How does an antibody grip a small helical surface where greasy side chains lie beside acidic ones? Burying nonpolar groups is generally favorable, but stripping water from a carboxylate is costly. That is the problem posed by this site on an acyl carrier protein from Nitrospirillum.

The target sequence: MDDIPARIRRIVVRQLGVPEDALSNDMSFVDDLGADSLDAMEMVLAFEGEFGCPISDEAIRKMITVRDAASYIAANQ

The starting antibody Fv: VH: QVQLQQSGGGSVKPGGSLKLSCSASGFPSSNLPISWVRQTPEKRLEWVASMVTSSLKSYPDTVKGRFTISRDTVKNIVYLQMSSLRSEDTAMYYCVRPEKDYAYWGQGTTVTVSS VL: DVLLTQTPLSLPVSLGEQASISCRSSQSVQDAPYPAVIEWYLQKPGQSPKLLIYKVSNRASGVPDRFSGSGSGTDFTLKISRVEAEDLGIYYCFQLDFMTYTFGGGTKLEIK

Modelled complex:
Amino acid sequence: MDDIPARIRRIVVRQLGVPEDALSNDMSFVDDLGADSLDAMEMVLAFEGEFGCPISDEAIRKMITVRDAASYIAANQ
Amino acid sequence: QVQLQQSGGGSVKPGGSLKLSCSASGFPSSNLPISWVRQTPEKRLEWVASMVTSSLKSYPDTVKGRFTISRDTVKNIVYLQMSSLRSEDTAMYYCVRPEKDYAYWGQGTTVTVSS
Amino acid sequence: DVLLTQTPLSLPVSLGEQASISCRSSQSVQDAPYPAVIEWYLQKPGQSPKLLIYKVSNRASGVPDRFSGSGSGTDFTLKISRVEAEDLGIYYCFQLDFMTYTFGGGTKLEIK
Repeated sequence: MDDIPARIRRIVVRQLGVPEDALSNDMSFVDDLGADSLDAMEMVLAFEGEFGCPISDEAIRKMITVRDAASYIAANQ
Repeated sequence: QVQLQQSGGGSVKPGGSLKLSCSASGFPSSNLPISWVRQTPEKRLEWVASMVTSSLKSYPDTVKGRFTISRDTVKNIVYLQMSSLRSEDTAMYYCVRPEKDYAYWGQGTTVTVSS
Repeated sequence: DVLLTQTPLSLPVSLGEQASISCRSSQSVQDAPYPAVIEWYLQKPGQSPKLLIYKVSNRASGVPDRFSGSGSGTDFTLKISRVEAEDLGIYYCFQLDFMTYTFGGGTKLEIK
């Protein structure tokens, strides 16, 4: 079974340039990881490519943490 | 040598249609977020379409329902289909790819809508 | 919808003078779920717009250090410490809010 949180963390490491050992599921993309609107756009592209799951504008605006993204993707597989 | 190469402009009567093309080369991916921006004769820059994924596109109210952004991922070409054109759509149209520390703009394609 | 109000619309200067261009956003860039990206562009005659400043204050590659950007919240400023002939053209502030691009109305920098 896929480890969705682990796959999301790998995308976040690549897209935001953060160390993997410093990343936890409870971290906020904006407040903890420093993401901006360009990062959000790139993460939606990366998440849709990785999981085959369309992500709406409303959905990405509600994805505050790594755990939120994992929950959304798991619910929409 | 990252490049956005545009084509497809021209002159058309009000109510007509045109399809603009933006060919991307030298980028590491064929599914890049791309937007279209136009510059009016008065030199104002106006956003007209964005696409992040095939399911995530956005348009301002001024063109919504008349303009459609799409892509051919095999050819790595982004399109702007324009219909029901009006004289106020006369502009230089650019495709644009933003990056963290740079922005790629196509060379521009002129669209003229006049009787 | 976000509006970027750019002032002045026309900025006549003598060569060697300092120039300052203001950009005000109708919404704070920090209040969005994801902070907006703020940039400045210069368009010289016959050319497409070229990026000068990204992320409020970072100079794009090849941009001289006489250009500086600053600001936060709703208020952003581009300064040119000593205007040269090659700096003449139209300056645009720009905001990227996820998928939405917004441009200021432009400031024409021209000889006094």

Structures and outcomes alike are computed, and none has been confirmed by experiment. Numbering runs sequentially along each chain; antibody residues are marked heavy or light, and unmarked ones are the target's. Each step is compared with the parent sequence, the best design so far.

What do light P35D, light V37N and light F98L do? The design ranks about the same, so the parent sequence stays. Light D35 loses the proline's hydrogen bonds with S37, light N37 leaves D36, and light L98 gives up A40, M41 and V44 while reaching R61. New contacts, including light L96 with S37, may compensate.

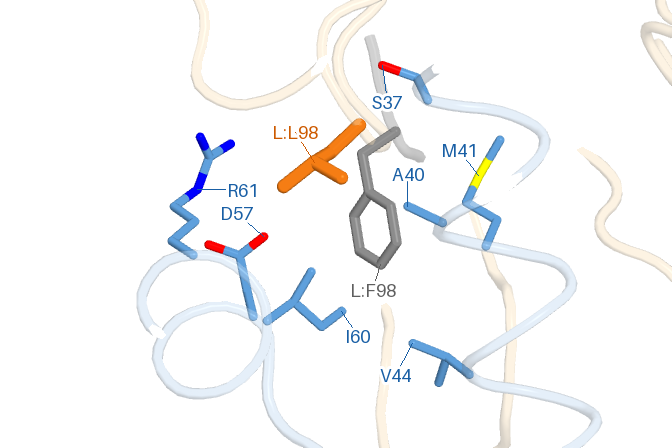
Light F98L, with the old side chain gray, the new one orange and target residues including M41, I60 and R61 blue. Dashes in these pictures mark polar contacts in a single prediction; the discussion ignores those that don't recur across predictions.

How do heavy P33D and light P35I fare? They underperform in silico and are dropped. Light I35 preserves the proline's contacts and adds G34. Heavy D33, however, trades nonpolar contact with M41 and L45 for a negative charge near E42, making repulsion the likelier cause.

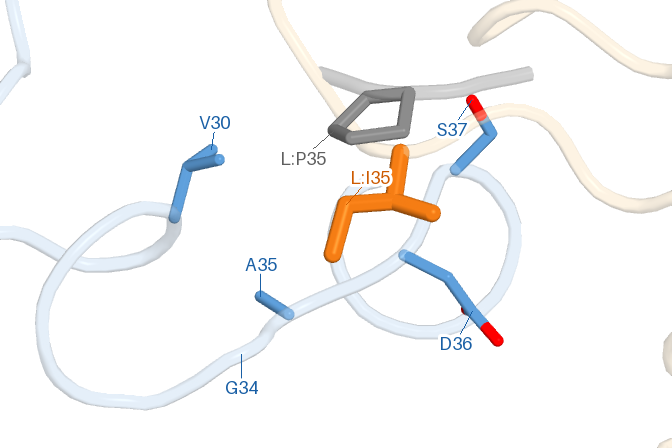
Light P35I with target V30, G34, D36 and S37.

What follows from heavy K100R, light Y34F and light M99P? The result is a better predicted binder and becomes the parent sequence. Heavy R100 retains the salt bridges to D36 and D39. Without its hydroxyl, light F34 loses a hydrogen bond to the M63 backbone and settles among V30, S37, A40 and I60, a largely nonpolar setting. Light P99 only grazes D57 and R61. No swap can be credited alone.

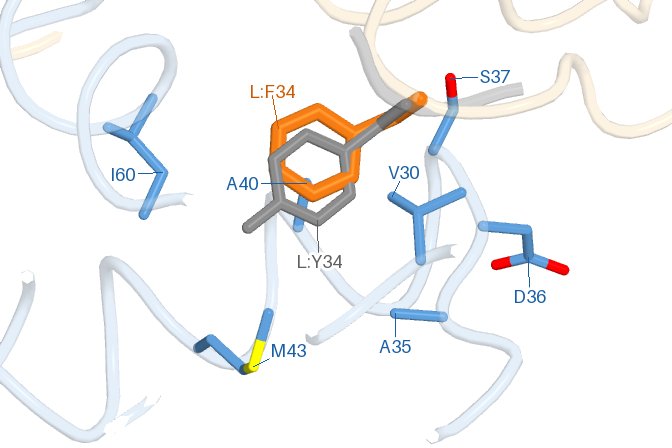
Light Y34F with target V30, S37, A40 and I60.

What about heavy S29V, heavy S54E and light P33V? They leave the design about level by the score and are not kept. Neither new heavy residue holds a lasting contact, and light V33 brushes V30 and R61 just as proline does.

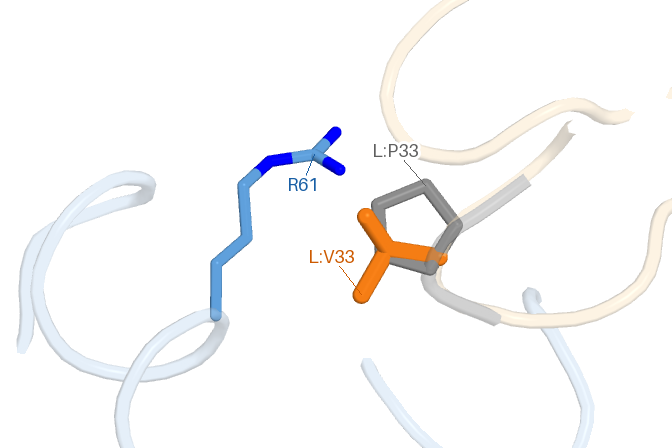
Light P33V with target R61.

Where do heavy R97N, light K55Y and light L96N lead? This variant ranks worse and is set aside. Light Y55 gains a hydrogen bond to D36, and heavy position 97 has no stable contact before or after. Light N96 bonds to S37 through its backbone but no longer covers L38 and M41, a plausible cost of putting an amide against greasy side chains.

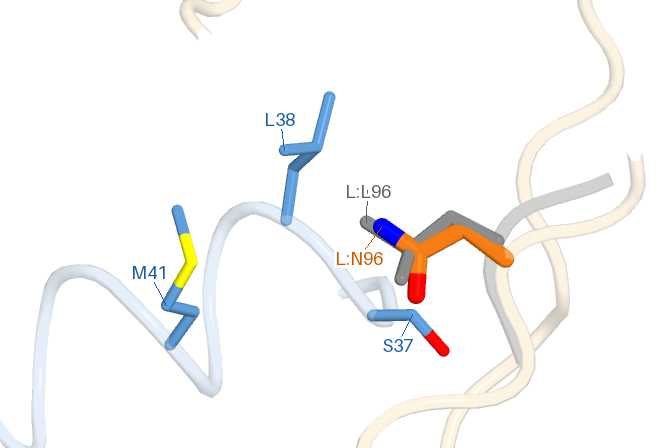
Light L96N with target S37, L38 and M41.

How does the design respond to heavy T53Y and light A36S? It is far inferior by the score, and the parent sequence stands. Light position 36 skims S37 either way. Heavy Y53 still lies against L45 and E48 and reaches G49, but lacks the threonine's hydrogen bond to E48. Neighboring serines pick up bonds to E48, so the ring's bulk may matter more than the missing bond.

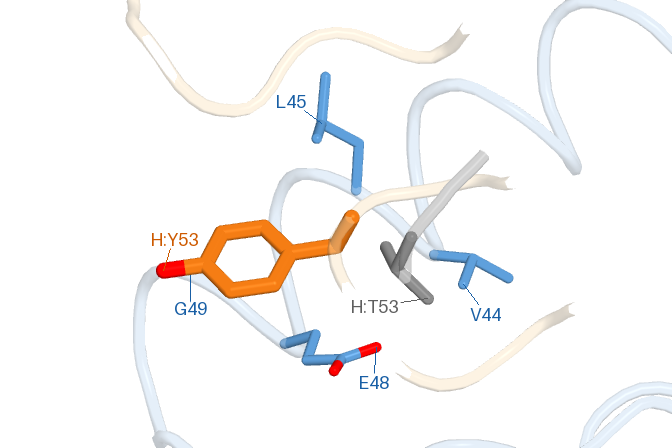
Heavy T53Y with target L45, E48 and G49.

What happens with heavy L56I and light F98T? The pair gives a poorer predicted binder and is discarded. Heavy I56 meets the same residues as leucine: V44, S56 and D57. Light T98 stays with S37 and M41 but loses A40 and I60, suggesting that a small polar side chain cannot span this nonpolar patch.

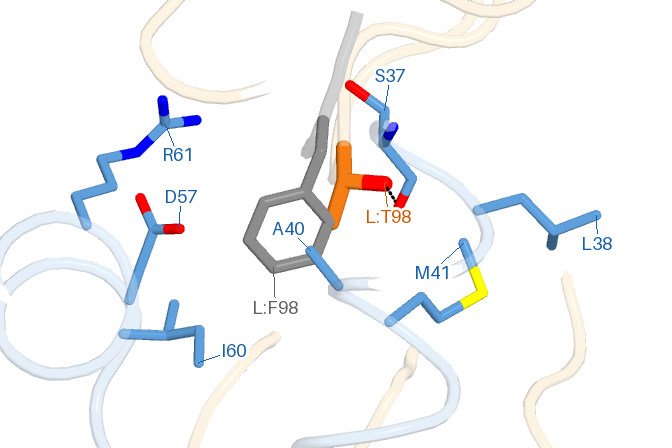
Light F98T with target S37, A40, M41 and I60.

What comes of heavy N31W, heavy S55V and light F34K? The design ranks far worse, so none carries forward. Heavy W31 finds no steady partner, while heavy V55 remains against P54. Light K34 keeps only A40 of the ring's contacts, and a flexible, charged chain probably suits the space between V30 and I60 poorly. Heavy V52 and heavy L56 also lose V44.

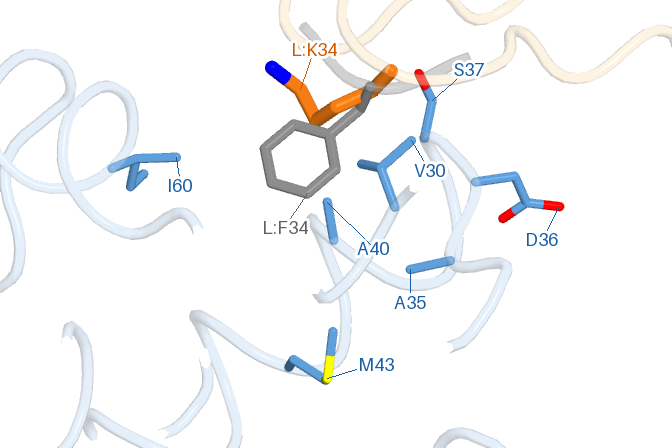
Light F34K with target V30, A40 and I60.

How does heavy T53Y fare alongside light L96Y? This step underperforms by a wide margin in silico and is rejected. Light Y96 preserves contact with S37, L38 and M41, but heavy Y53 again lacks the hydrogen bond to E48, and heavy R100 loses its bridge to D36. Two large setbacks sharing heavy T53Y cast suspicion on that swap without isolating it.

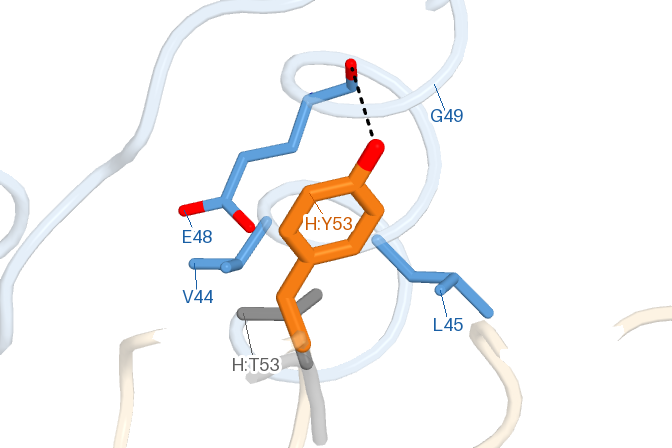
Heavy T53Y with target V44, L45 and E48.

What is the effect of heavy V52Y and light F34V? They make a much poorer predicted binder, leaving the parent sequence in place. Heavy Y52 holds M41 but loses V44, while light V34 loses A40, I60 and the backbone hydrogen bond to S37. One side chain may be too large for its place and the other too small.

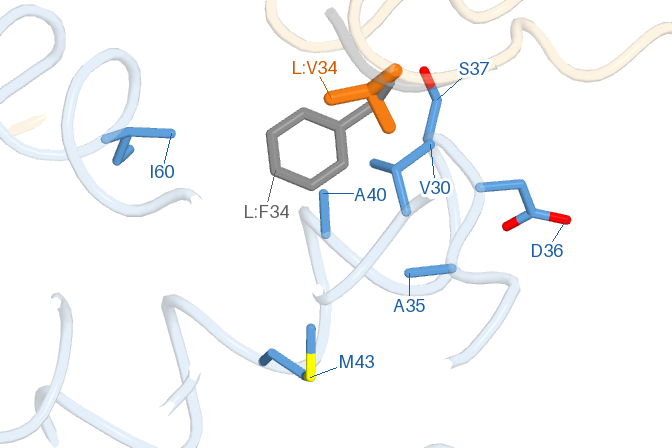
Light F34V with target V30, S37, A40 and I60.

And if heavy V52Y comes with heavy T53A? The combination ranks far worse and is dropped. Heavy Y52 again misses V44. Heavy A53 has no hydroxyl to offer E48 and hardly reaches L45, so either swap could loosen the fit along this helix.

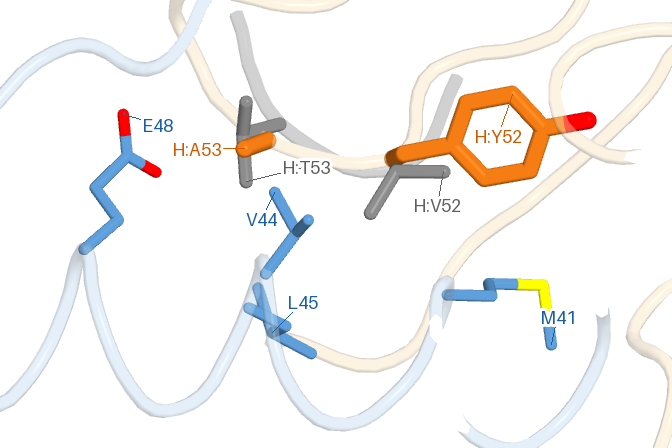
Heavy T53A and heavy V52Y with target M41, V44, L45 and E48.

What do heavy P33I and light Y101I bring? The design outperforms the parent sequence in silico and replaces it. Heavy I33 keeps M41 and rests against E42 instead of L45, without the like charge that aspartate brings. Light I101 gives up a faint touch on M41, and heavy S55 regains a hydrogen bond to E48. The heavy loops may sit better, though either swap could be responsible.

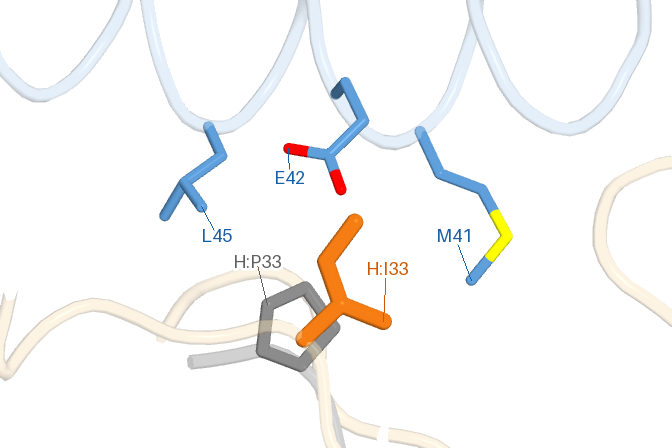
Heavy P33I with target M41, E42 and L45.

How do heavy D101G, heavy A103T and light D97M compare? They perform about equally in silico and are not adopted. Both heavy positions lack steady target contact, and light position 97 only brushes S37 in either form. Removing these peripheral acids brings no evident gain, even against an acidic target.

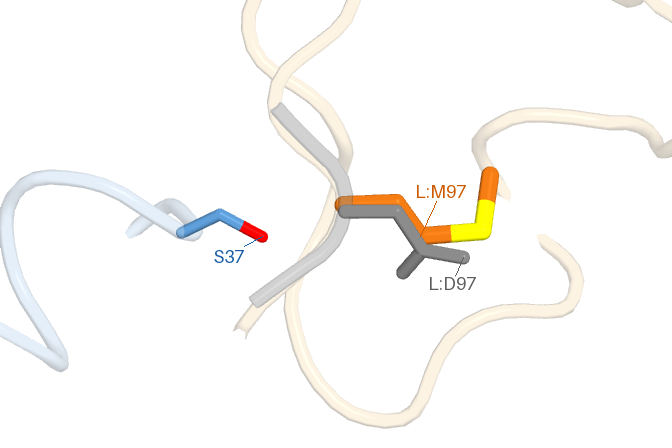
Light D97M with target S37.

What results from light F34A, light P35T and light P99L? By the score the variant is far inferior, and it is discarded. Light A34 scarcely reaches V30 and S37, abandoning D36, A40 and I60. Light T35 keeps the hydrogen bonds with S37 but loses V30, and light L99 has no lasting contact. The missing ring is the likeliest cause, given the other swaps there.

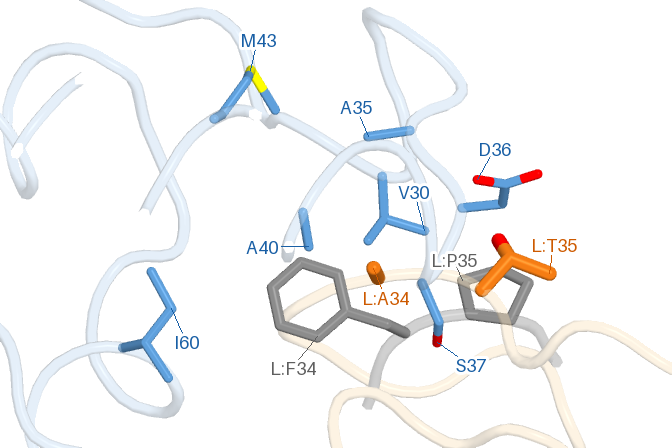
Light F34A and light P35T with target V30, D36, S37, A40 and I60.

What do heavy A103T and light D97M do by themselves? The ranking hardly moves, and the parent sequence is retained. Heavy T103 makes no steady contact, and light M97 grazes S37 as aspartate does. Heavy R97 loses the salt bridge it makes to E42 in the parent sequence, at no clear cost.

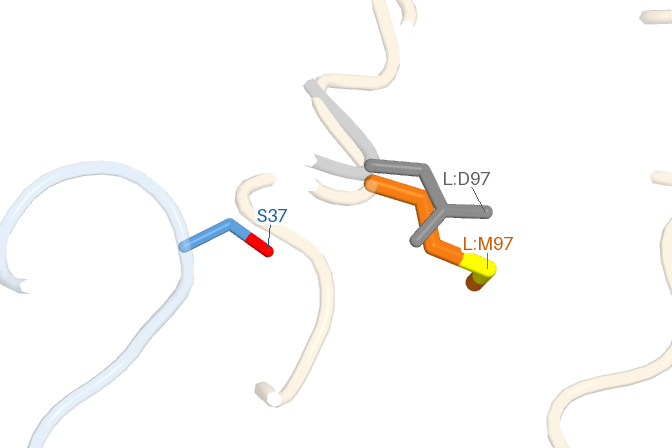
Light D97M shown beside target S37.

The best design overall carries heavy P33I, heavy K100R, light Y34F, light M99P and light Y101I. It ranks far better than the start, and its interface is predicted with confidence.

Its sequence: VH: QVQLQQSGGGSVKPGGSLKLSCSASGFPSSNLIISWVRQTPEKRLEWVASMVTSSLKSYPDTVKGRFTISRDTVKNIVYLQMSSLRSEDTAMYYCVRPERDYAYWGQGTTVTVSS VL: DVLLTQTPLSLPVSLGEQASISCRSSQSVQDAPFPAVIEWYLQKPGQSPKLLIYKVSNRASGVPDRFSGSGSGTDFTLKISRVEAEDLGIYYCFQLDFPTITFGGGTKLEIK

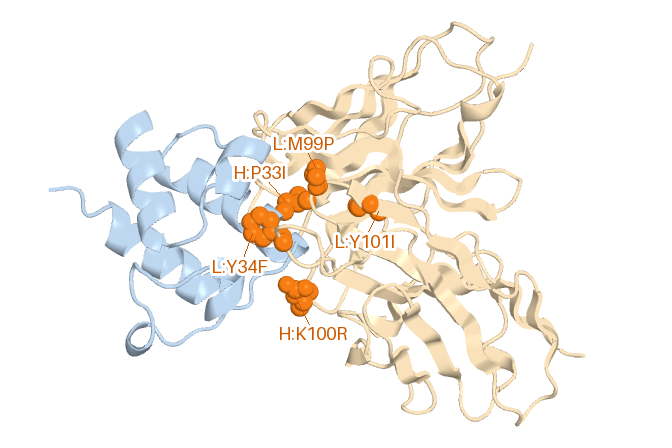
The whole final complex, with the target pale blue, the binder pale orange and side chains that differ from the start as orange spheres.

So what does this target want from a binder? The predictions favor nonpolar cover for its greasy patches and polar partners for its acids, though grouped swaps make each assignment an inference. On the light chain, they favor an aromatic ring at light 34 against V30, A40 and I60, leucine at light 96 over L38 and M41, and a sizable hydrophobic residue at light 98. Backbone groups in these loops supply hydrogen bonds to S37.

On the heavy chain, they favor aliphatic side chains at heavy 33, 52 and 56 around M41 and V44, a compact hydroxyl-bearing residue at heavy 53 for E48, and a positive charge at heavy 100 for D36 and D39. They disfavor designs with an acid at heavy 33, tyrosine at heavy 52 or 53, small polar residues at light 96 or 98, or no ring at light 34.